# Designing a minibinder for a bacterial HEPN domain

A histidine on a loop stands out in this site on a bacterial HEPN domain-containing protein. The surrounding surface is mostly helical, with aromatic and aliphatic side chains among charged ones. The binder is a 74-residue miniprotein, and each trial makes one swap in the running best. All structures and binding effects described here come from computation, not from laboratory measurement.

Target: MQKTIDYWLEEAEEASKVADHLFEKKDFSYSLFFGHLAVEKIIKAIYIKKRNEHAPQIHNLVRLAEQAGIALSAEQKETLIIITAFNLESRYPDEKRSFRIKCTEQYTKVELTKIREVIKWLKSIMQS

Starting binder: DFDDFDDELDDEEEREARRIIDLALRYYRRARNGGRPDEEDRERLERLAERARRRGLYFYYRLARVLLSLFFDQ

Predicted complex (target, then binder):
Amino acid sequence: MQKTIDYWLEEAEEASKVADHLFEKKDFSYSLFFGHLAVEKIIKAIYIKKRNEHAPQIHNLVRLAEQAGIALSAEQKETLIIITAFNLESRYPDEKRSFRIKCTEQYTKVELTKIREVIKWLKSIMQS
Amino acid sequence: DFDDFDDELDDEEEREARRIIDLALRYYRRARNGGRPDEEDRERLERLAERARRRGLYFYYRLARVLLSLFFDQ
């Protein structure tokens, strides 16, 4: 299982770098979509480390974190709800494309910073 | 908004998304190691884009087009 854990951690790092590259290209909503994927992949690594089982295919980060046995504060839960929406809103846009319009450079920069903080926190759980 | 659950995803949509995402991560890994995406990788991504378009998977079609631009229009 350690090889599988390392695989998910590598994929999380690559997803984070794709998110940064998309931000540089001003593809802001797609940047946040990959930001969600990076967080998801780290939570999957935690799941495997704690459960010694393959991680489920779940994009809802709160559900995935809870199944992985991660204790969530109210603030952490709220943050994961917001990040989960980057996947859902990207895949199920409304007619006015509200999510794409919402993803200005400033909004995206703030949310990527929050994502990096979440990634740092989750990595600390991995090393405990 | 966030009451929606993952189990609403079509298995075929999930498989298509995974193929496109895996190609993006592979291309980035190659770039980190000094490699460059080749014409076979470009053609593979173009085929995935066209497949997504035919199936009405608009998000994944646009994702594939964004990635083609990211990796091959430089």

Binder helix 1 lies beside that histidine, target H59. Helix 2 runs from there across target F33 and F34, and helix 4 covers target Y30.

## The histidine loop and its neighbors

The first trial, E14K in binder helix 2, leaves computed binding about the same. The glutamate packs against target H59 and hydrogen-bonds to it, whereas the lysine finds no steady partner. In this design, that contact appears dispensable.

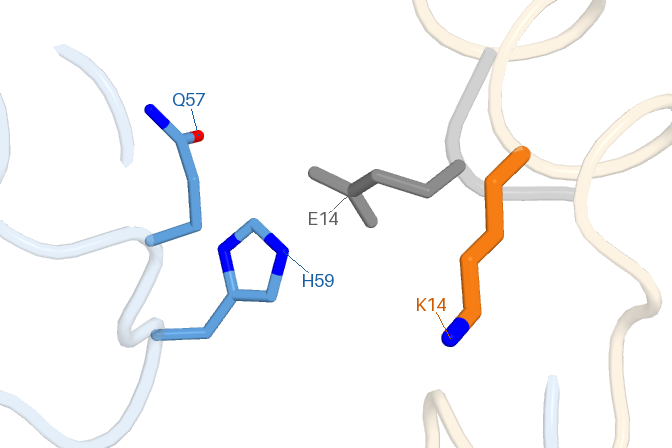
E14K beside target Q57 and H59, with the old side chain in gray, the new one in orange and target residues in blue. Only one of the repeated predictions is pictured each time, with dashes for its possible hydrogen bonds; a bond that most other predictions lack is treated as absent in the text.

With A17L, also in helix 2, predicted affinity increases sharply. The alanine makes no steady contact, but leucine reaches target F33 and R91, and binder F5 gains packing against target T84 and N87. The larger nonpolar side chain probably fills a gap beside the F33 ring. This design becomes the running best.

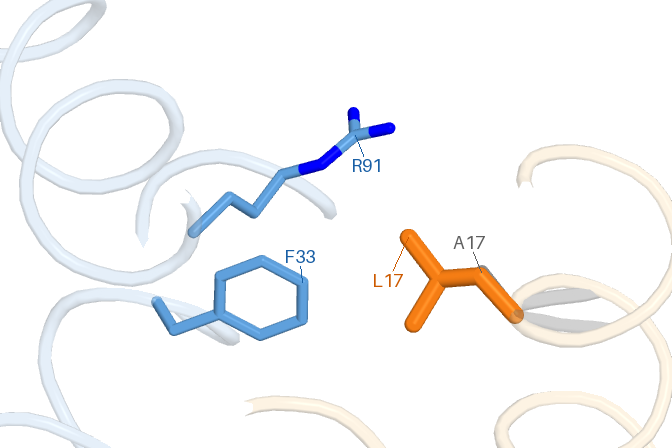
A17L with target F33 and R91.

D10Y, in the loop after binder helix 1, is predicted to be very harmful. The aspartate has no steady partner, and the tyrosine only grazes target H59 and Y92. Meanwhile binder F5 loses target H59, T84 and N87, suggesting that the bulky ring unsettles helix 1.

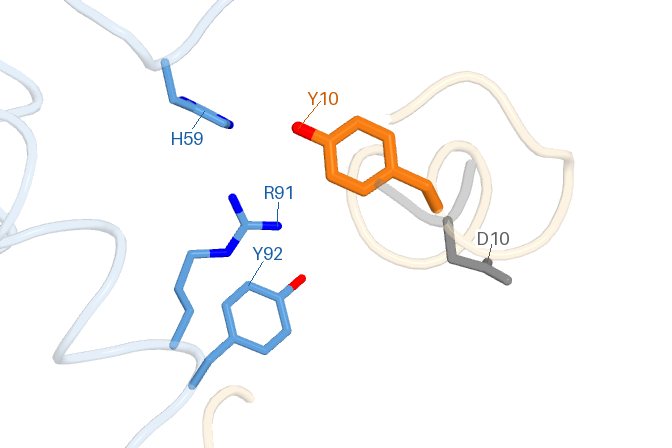
D10Y near target H59, R91 and Y92.

## The acidic helix

R29Y makes little difference to computed binding. Both side chains rest against target E14 from binder helix 2, but only arginine forms a salt bridge with it. That bridge may be worth little, or new packing of binder I21 and L63 on target F34 may offset its loss. R29 stays.

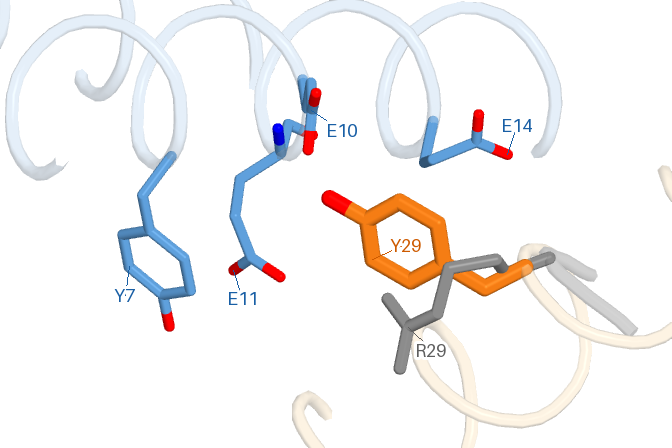
R29Y with target Y7, E10, E11 and E14.

## The surface under helix 1

F5L gives a much poorer predicted binder. The phenylalanine lies against target H59, T84, N87 and L88, while leucine keeps only L88 and adds N60. Leucine is also hydrophobic, so the breadth of the flat ring seems to be what this surface needs.

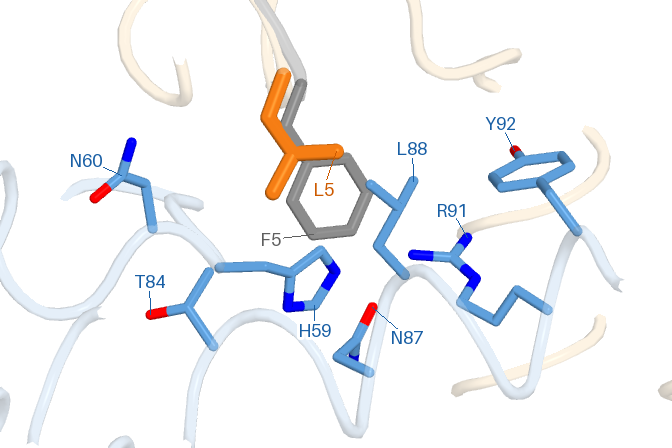
F5L among target H59, N60, T84, N87 and L88.

Nearby, F2Y is predicted to be harmless, though no improvement. Tyrosine preserves the packing on target I81, A85 and L88 and the backbone hydrogen bond to N60, and adds a hydrogen bond to target E89. Such a bond may merely replace one with water. F2 is retained.

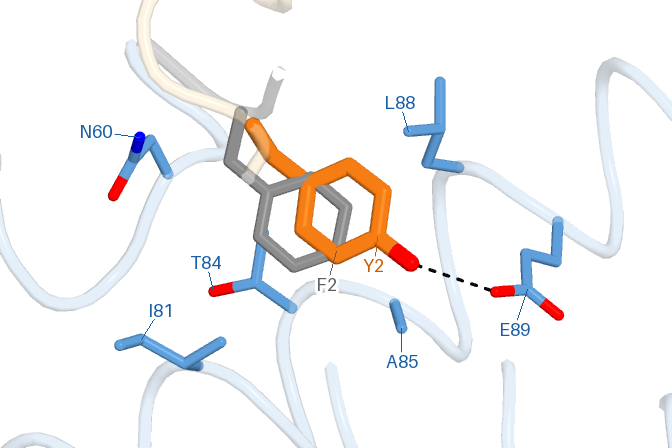
F2Y with target N60, I81, A85, L88 and E89.

Computed binding goes down steeply with F5G. Glycine keeps none of the ring's contacts, and binder F2 and D6 lose packing on target I81 and H59, respectively. Glycine can also loosen a helix, but since leucine fares badly here too, the missing ring is the likelier shared cause.

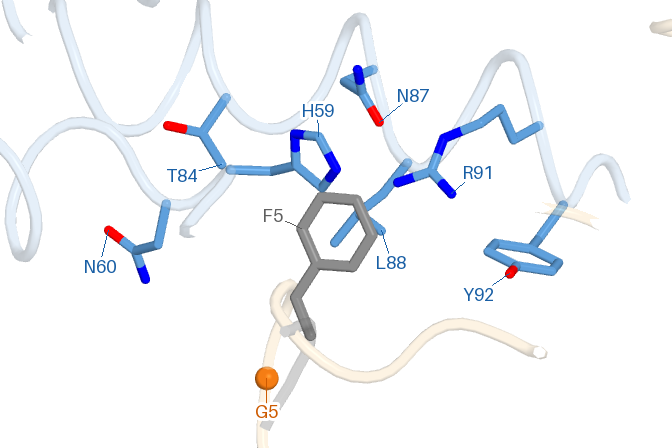
F5G beside target H59, T84, N87 and L88.

## The aromatic center

I21M, in binder helix 2, greatly decreases predicted affinity. Isoleucine sits against target F33 and L37, whereas methionine contacts A15 and F34 instead, and binder L25 loses target A15. The longer, flexible chain appears to leave its own niche and crowd a neighbor.

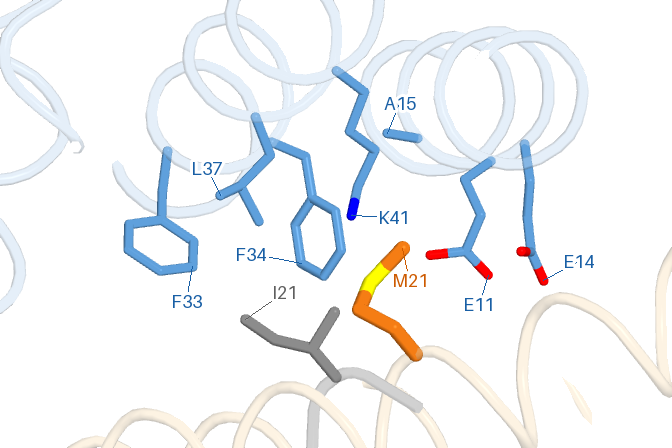
I21M with target A15, F33, F34 and L37.

L63W, in binder helix 4, is also predicted to be very harmful. The leucine packs against target Y30, but the tryptophan design yields no reliable bound arrangement, so its contacts cannot be read. The double ring may simply be too large.

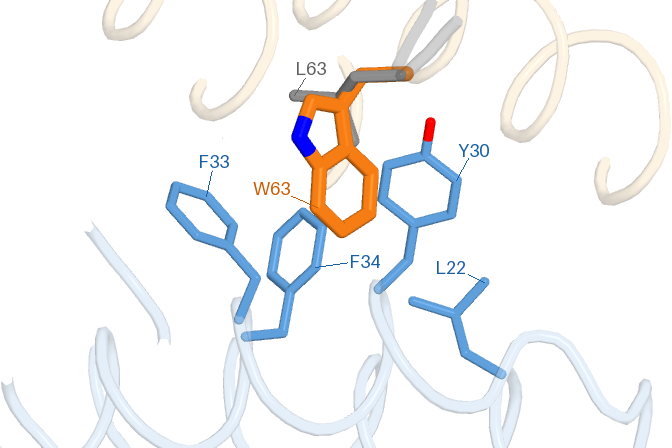
L63W near target L22, Y30, F33 and F34.

## The polar rim

Y28Q, in binder helix 2, makes a better predicted binder. Glutamine keeps the tyrosine's packing against target E14, K17 and V18 and adds a hydrogen bond to target H21, while binder L63 regains target F34. A slim, neutral amide seems well suited to this partly charged edge. The swap joins A17L in the running best.

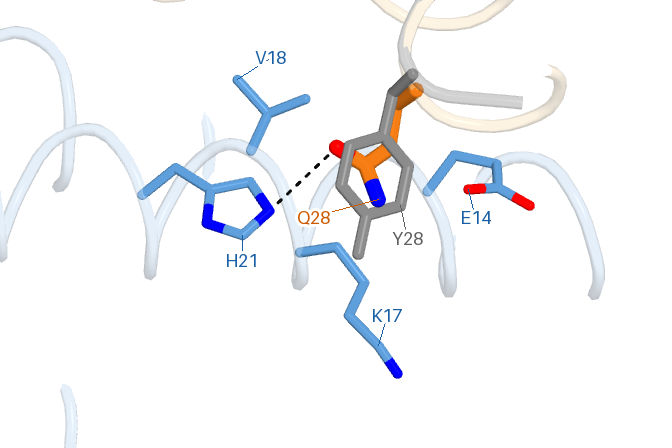
Y28Q with target E14, K17, V18 and H21.

Computed binding goes far down with Q28R. Arginine packs against the same residues but loses the hydrogen bond to target H21. Tyrosine also lacks that bond, so positive charge near target K17 may be an additional cost. Q28 stays.

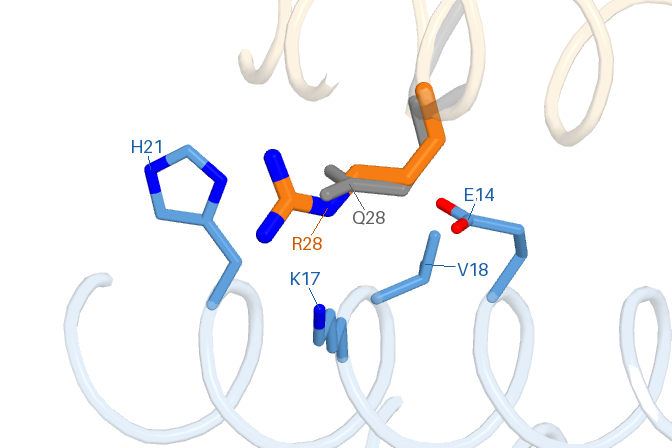
Q28R beside target E14, K17, V18 and H21.

## The margins of helix 4

S69Q has no appreciable effect on predicted affinity. The serine only brushes target K25, and the longer glutamine finds no lasting contact. The position seems too peripheral for this swap to matter, and serine remains.

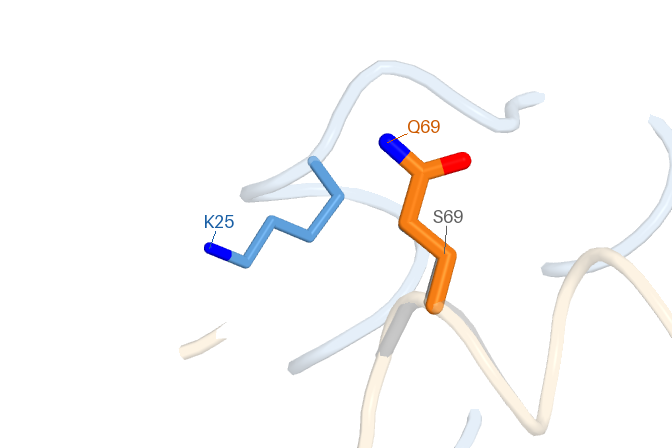
S69Q near target K25.

Y58A is predicted to be helpful. Neither side chain contacts the target steadily, and elsewhere target R91 merely trades packing with binder L17 for packing with binder F5. The contacts do not explain the gain. The running best now carries A17L + Y28Q + Y58A.

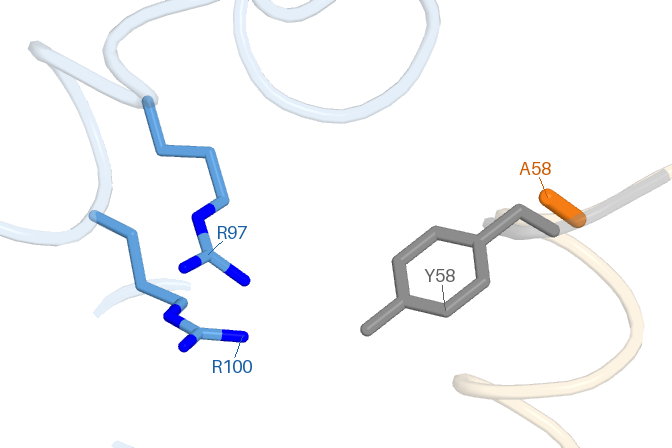
Y58A with target R97 and R100.

## Around the target's first helix

L25Q, in binder helix 2, causes a large decrease in predicted affinity. Leucine packs against target E14, A15 and F34. Glutamine gives up F34 and forms hydrogen bonds to target E11 and K41. Those bonds apparently cannot repay the cost of placing a polar amide in a nonpolar spot.

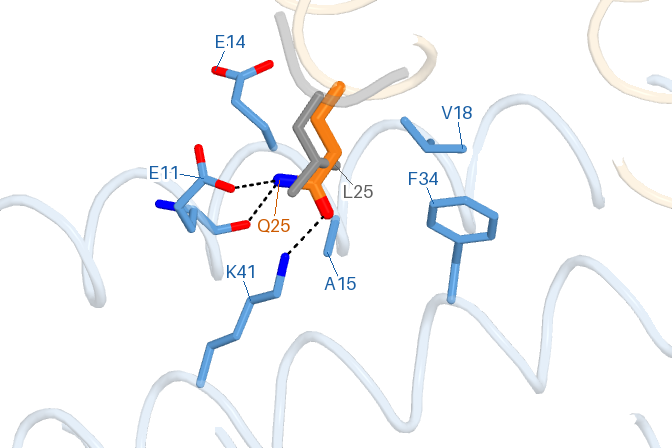
L25Q among target E11, E14, A15, F34 and K41.

Computed binding holds steady with F71Y, in binder helix 4. Phenylalanine grazes target V18, and tyrosine grazes both V18 and H21. Contact this light probably gives the hydroxyl little to do, and F71 is kept.

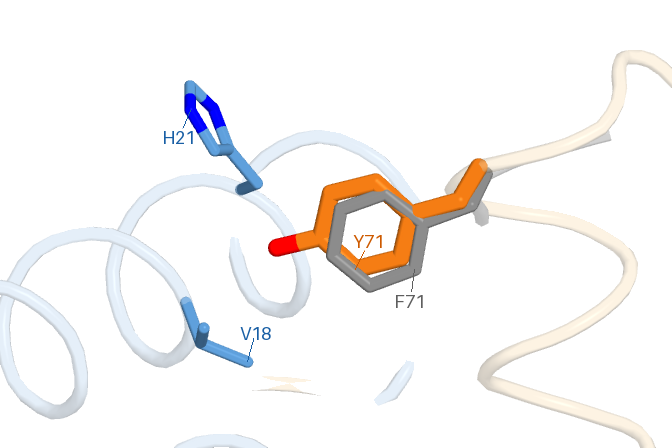
F71Y near target V18 and H21.

## Between the histidine loop and the aromatic center

E14T in the binder gives a far poorer predicted binder. By now the glutamate packs on target Q57, hydrogen-bonds to H59 and forms a salt bridge with R91. Threonine holds none of these, and binder F2 loses target N60, A85 and L88.

Lysine also lacked contacts here, yet was tolerated in the starting design. The glutamate may matter more in the present design, or threonine, which is branched near the backbone and less suited to helices, may disturb the binder's shape.

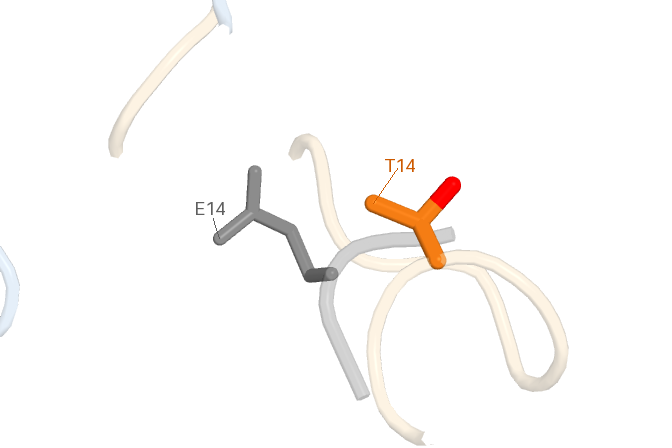
E14T, with the old binder laid onto the new pose and no target residue close enough to be drawn.

I21V is predicted to be harmless, but brings no gain. Valine keeps target L37 and exchanges F33 for F34. Set beside methionine, this suggests that a compact, branched side chain fits the position, even without touching F33. I21 remains.

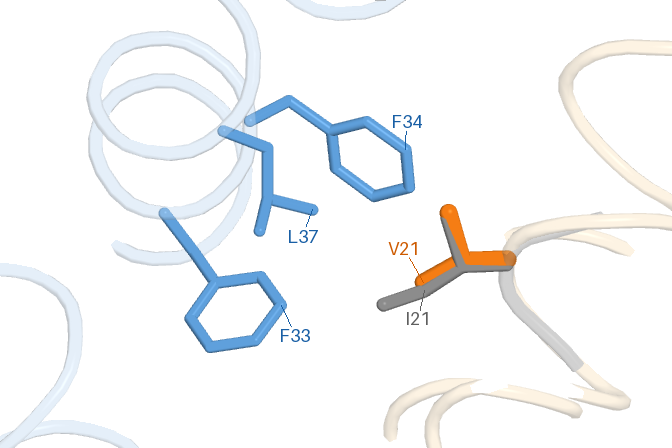
I21V with target F33, F34 and L37.

## Beside the target's tyrosine

Computed binding goes down with R62V, in binder helix 4. Arginine hydrogen-bonds to target Y30, although it lies near the like charge of target R100. Valine removes that pairing of charges but only packs against Y30. The hydrogen bond plausibly outweighs the repulsion, and R62 stays.

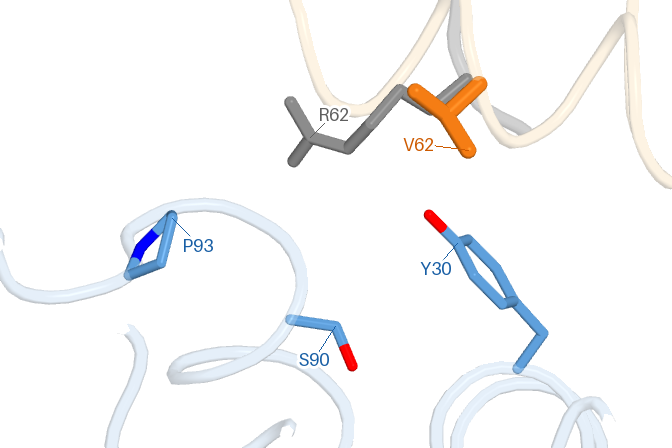
R62V with target Y30, S90 and P93.

## What the target wants

The best design overall is A17L + Y28Q + Y58A. It is a far better predicted binder than the start, and its interface is modelled with confidence.

Final binder: DFDDFDDELDDEEERELRRIIDLALRYQRRARNGGRPDEEDRERLERLAERARRRGLAFYYRLARVLLSLFFDQ

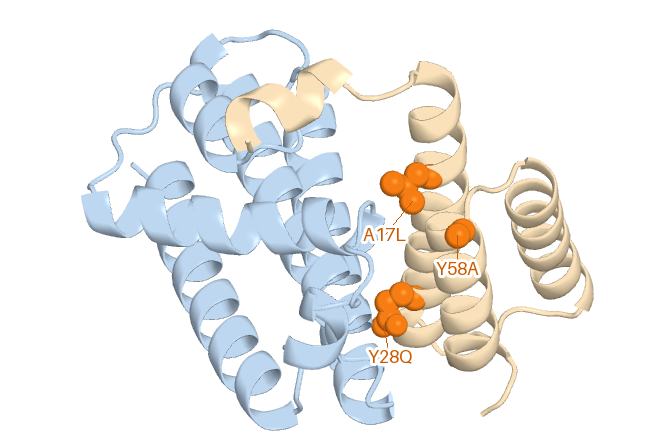
The final complex, with the target in pale blue, the binder in pale orange and side chains that differ from the start as orange spheres.

The predictions favor a nonpolar center over target F33, F34 and L37: leucine at binder positions 17 and 25, isoleucine or valine at 21, and leucine at 63 against target Y30 and F34. Binder F59, V66, L67 and L70 extend this surface but are untested. In helix 1, they favor phenylalanine at 5, between target H59 and L88, with either phenylalanine or tyrosine at 2.

Around that center, the predictions favor polar side chains that reach specific partners: binder Q28 to target H21, binder R62 to target Y30 and, in the final design, binder E14 to target H59 and R91. Alanine is preferred to tyrosine at binder 58 for unclear reasons, while 29, 69 and 71 tolerate the swaps tried.

They disfavor smaller side chains at binder 5, tyrosine at 10, threonine at 14, methionine at 21, glutamine at 25, arginine at 28, valine at 62 and tryptophan at 63. On this target, an added hydrogen bond is predicted to help only when the existing packing survives, and not always then.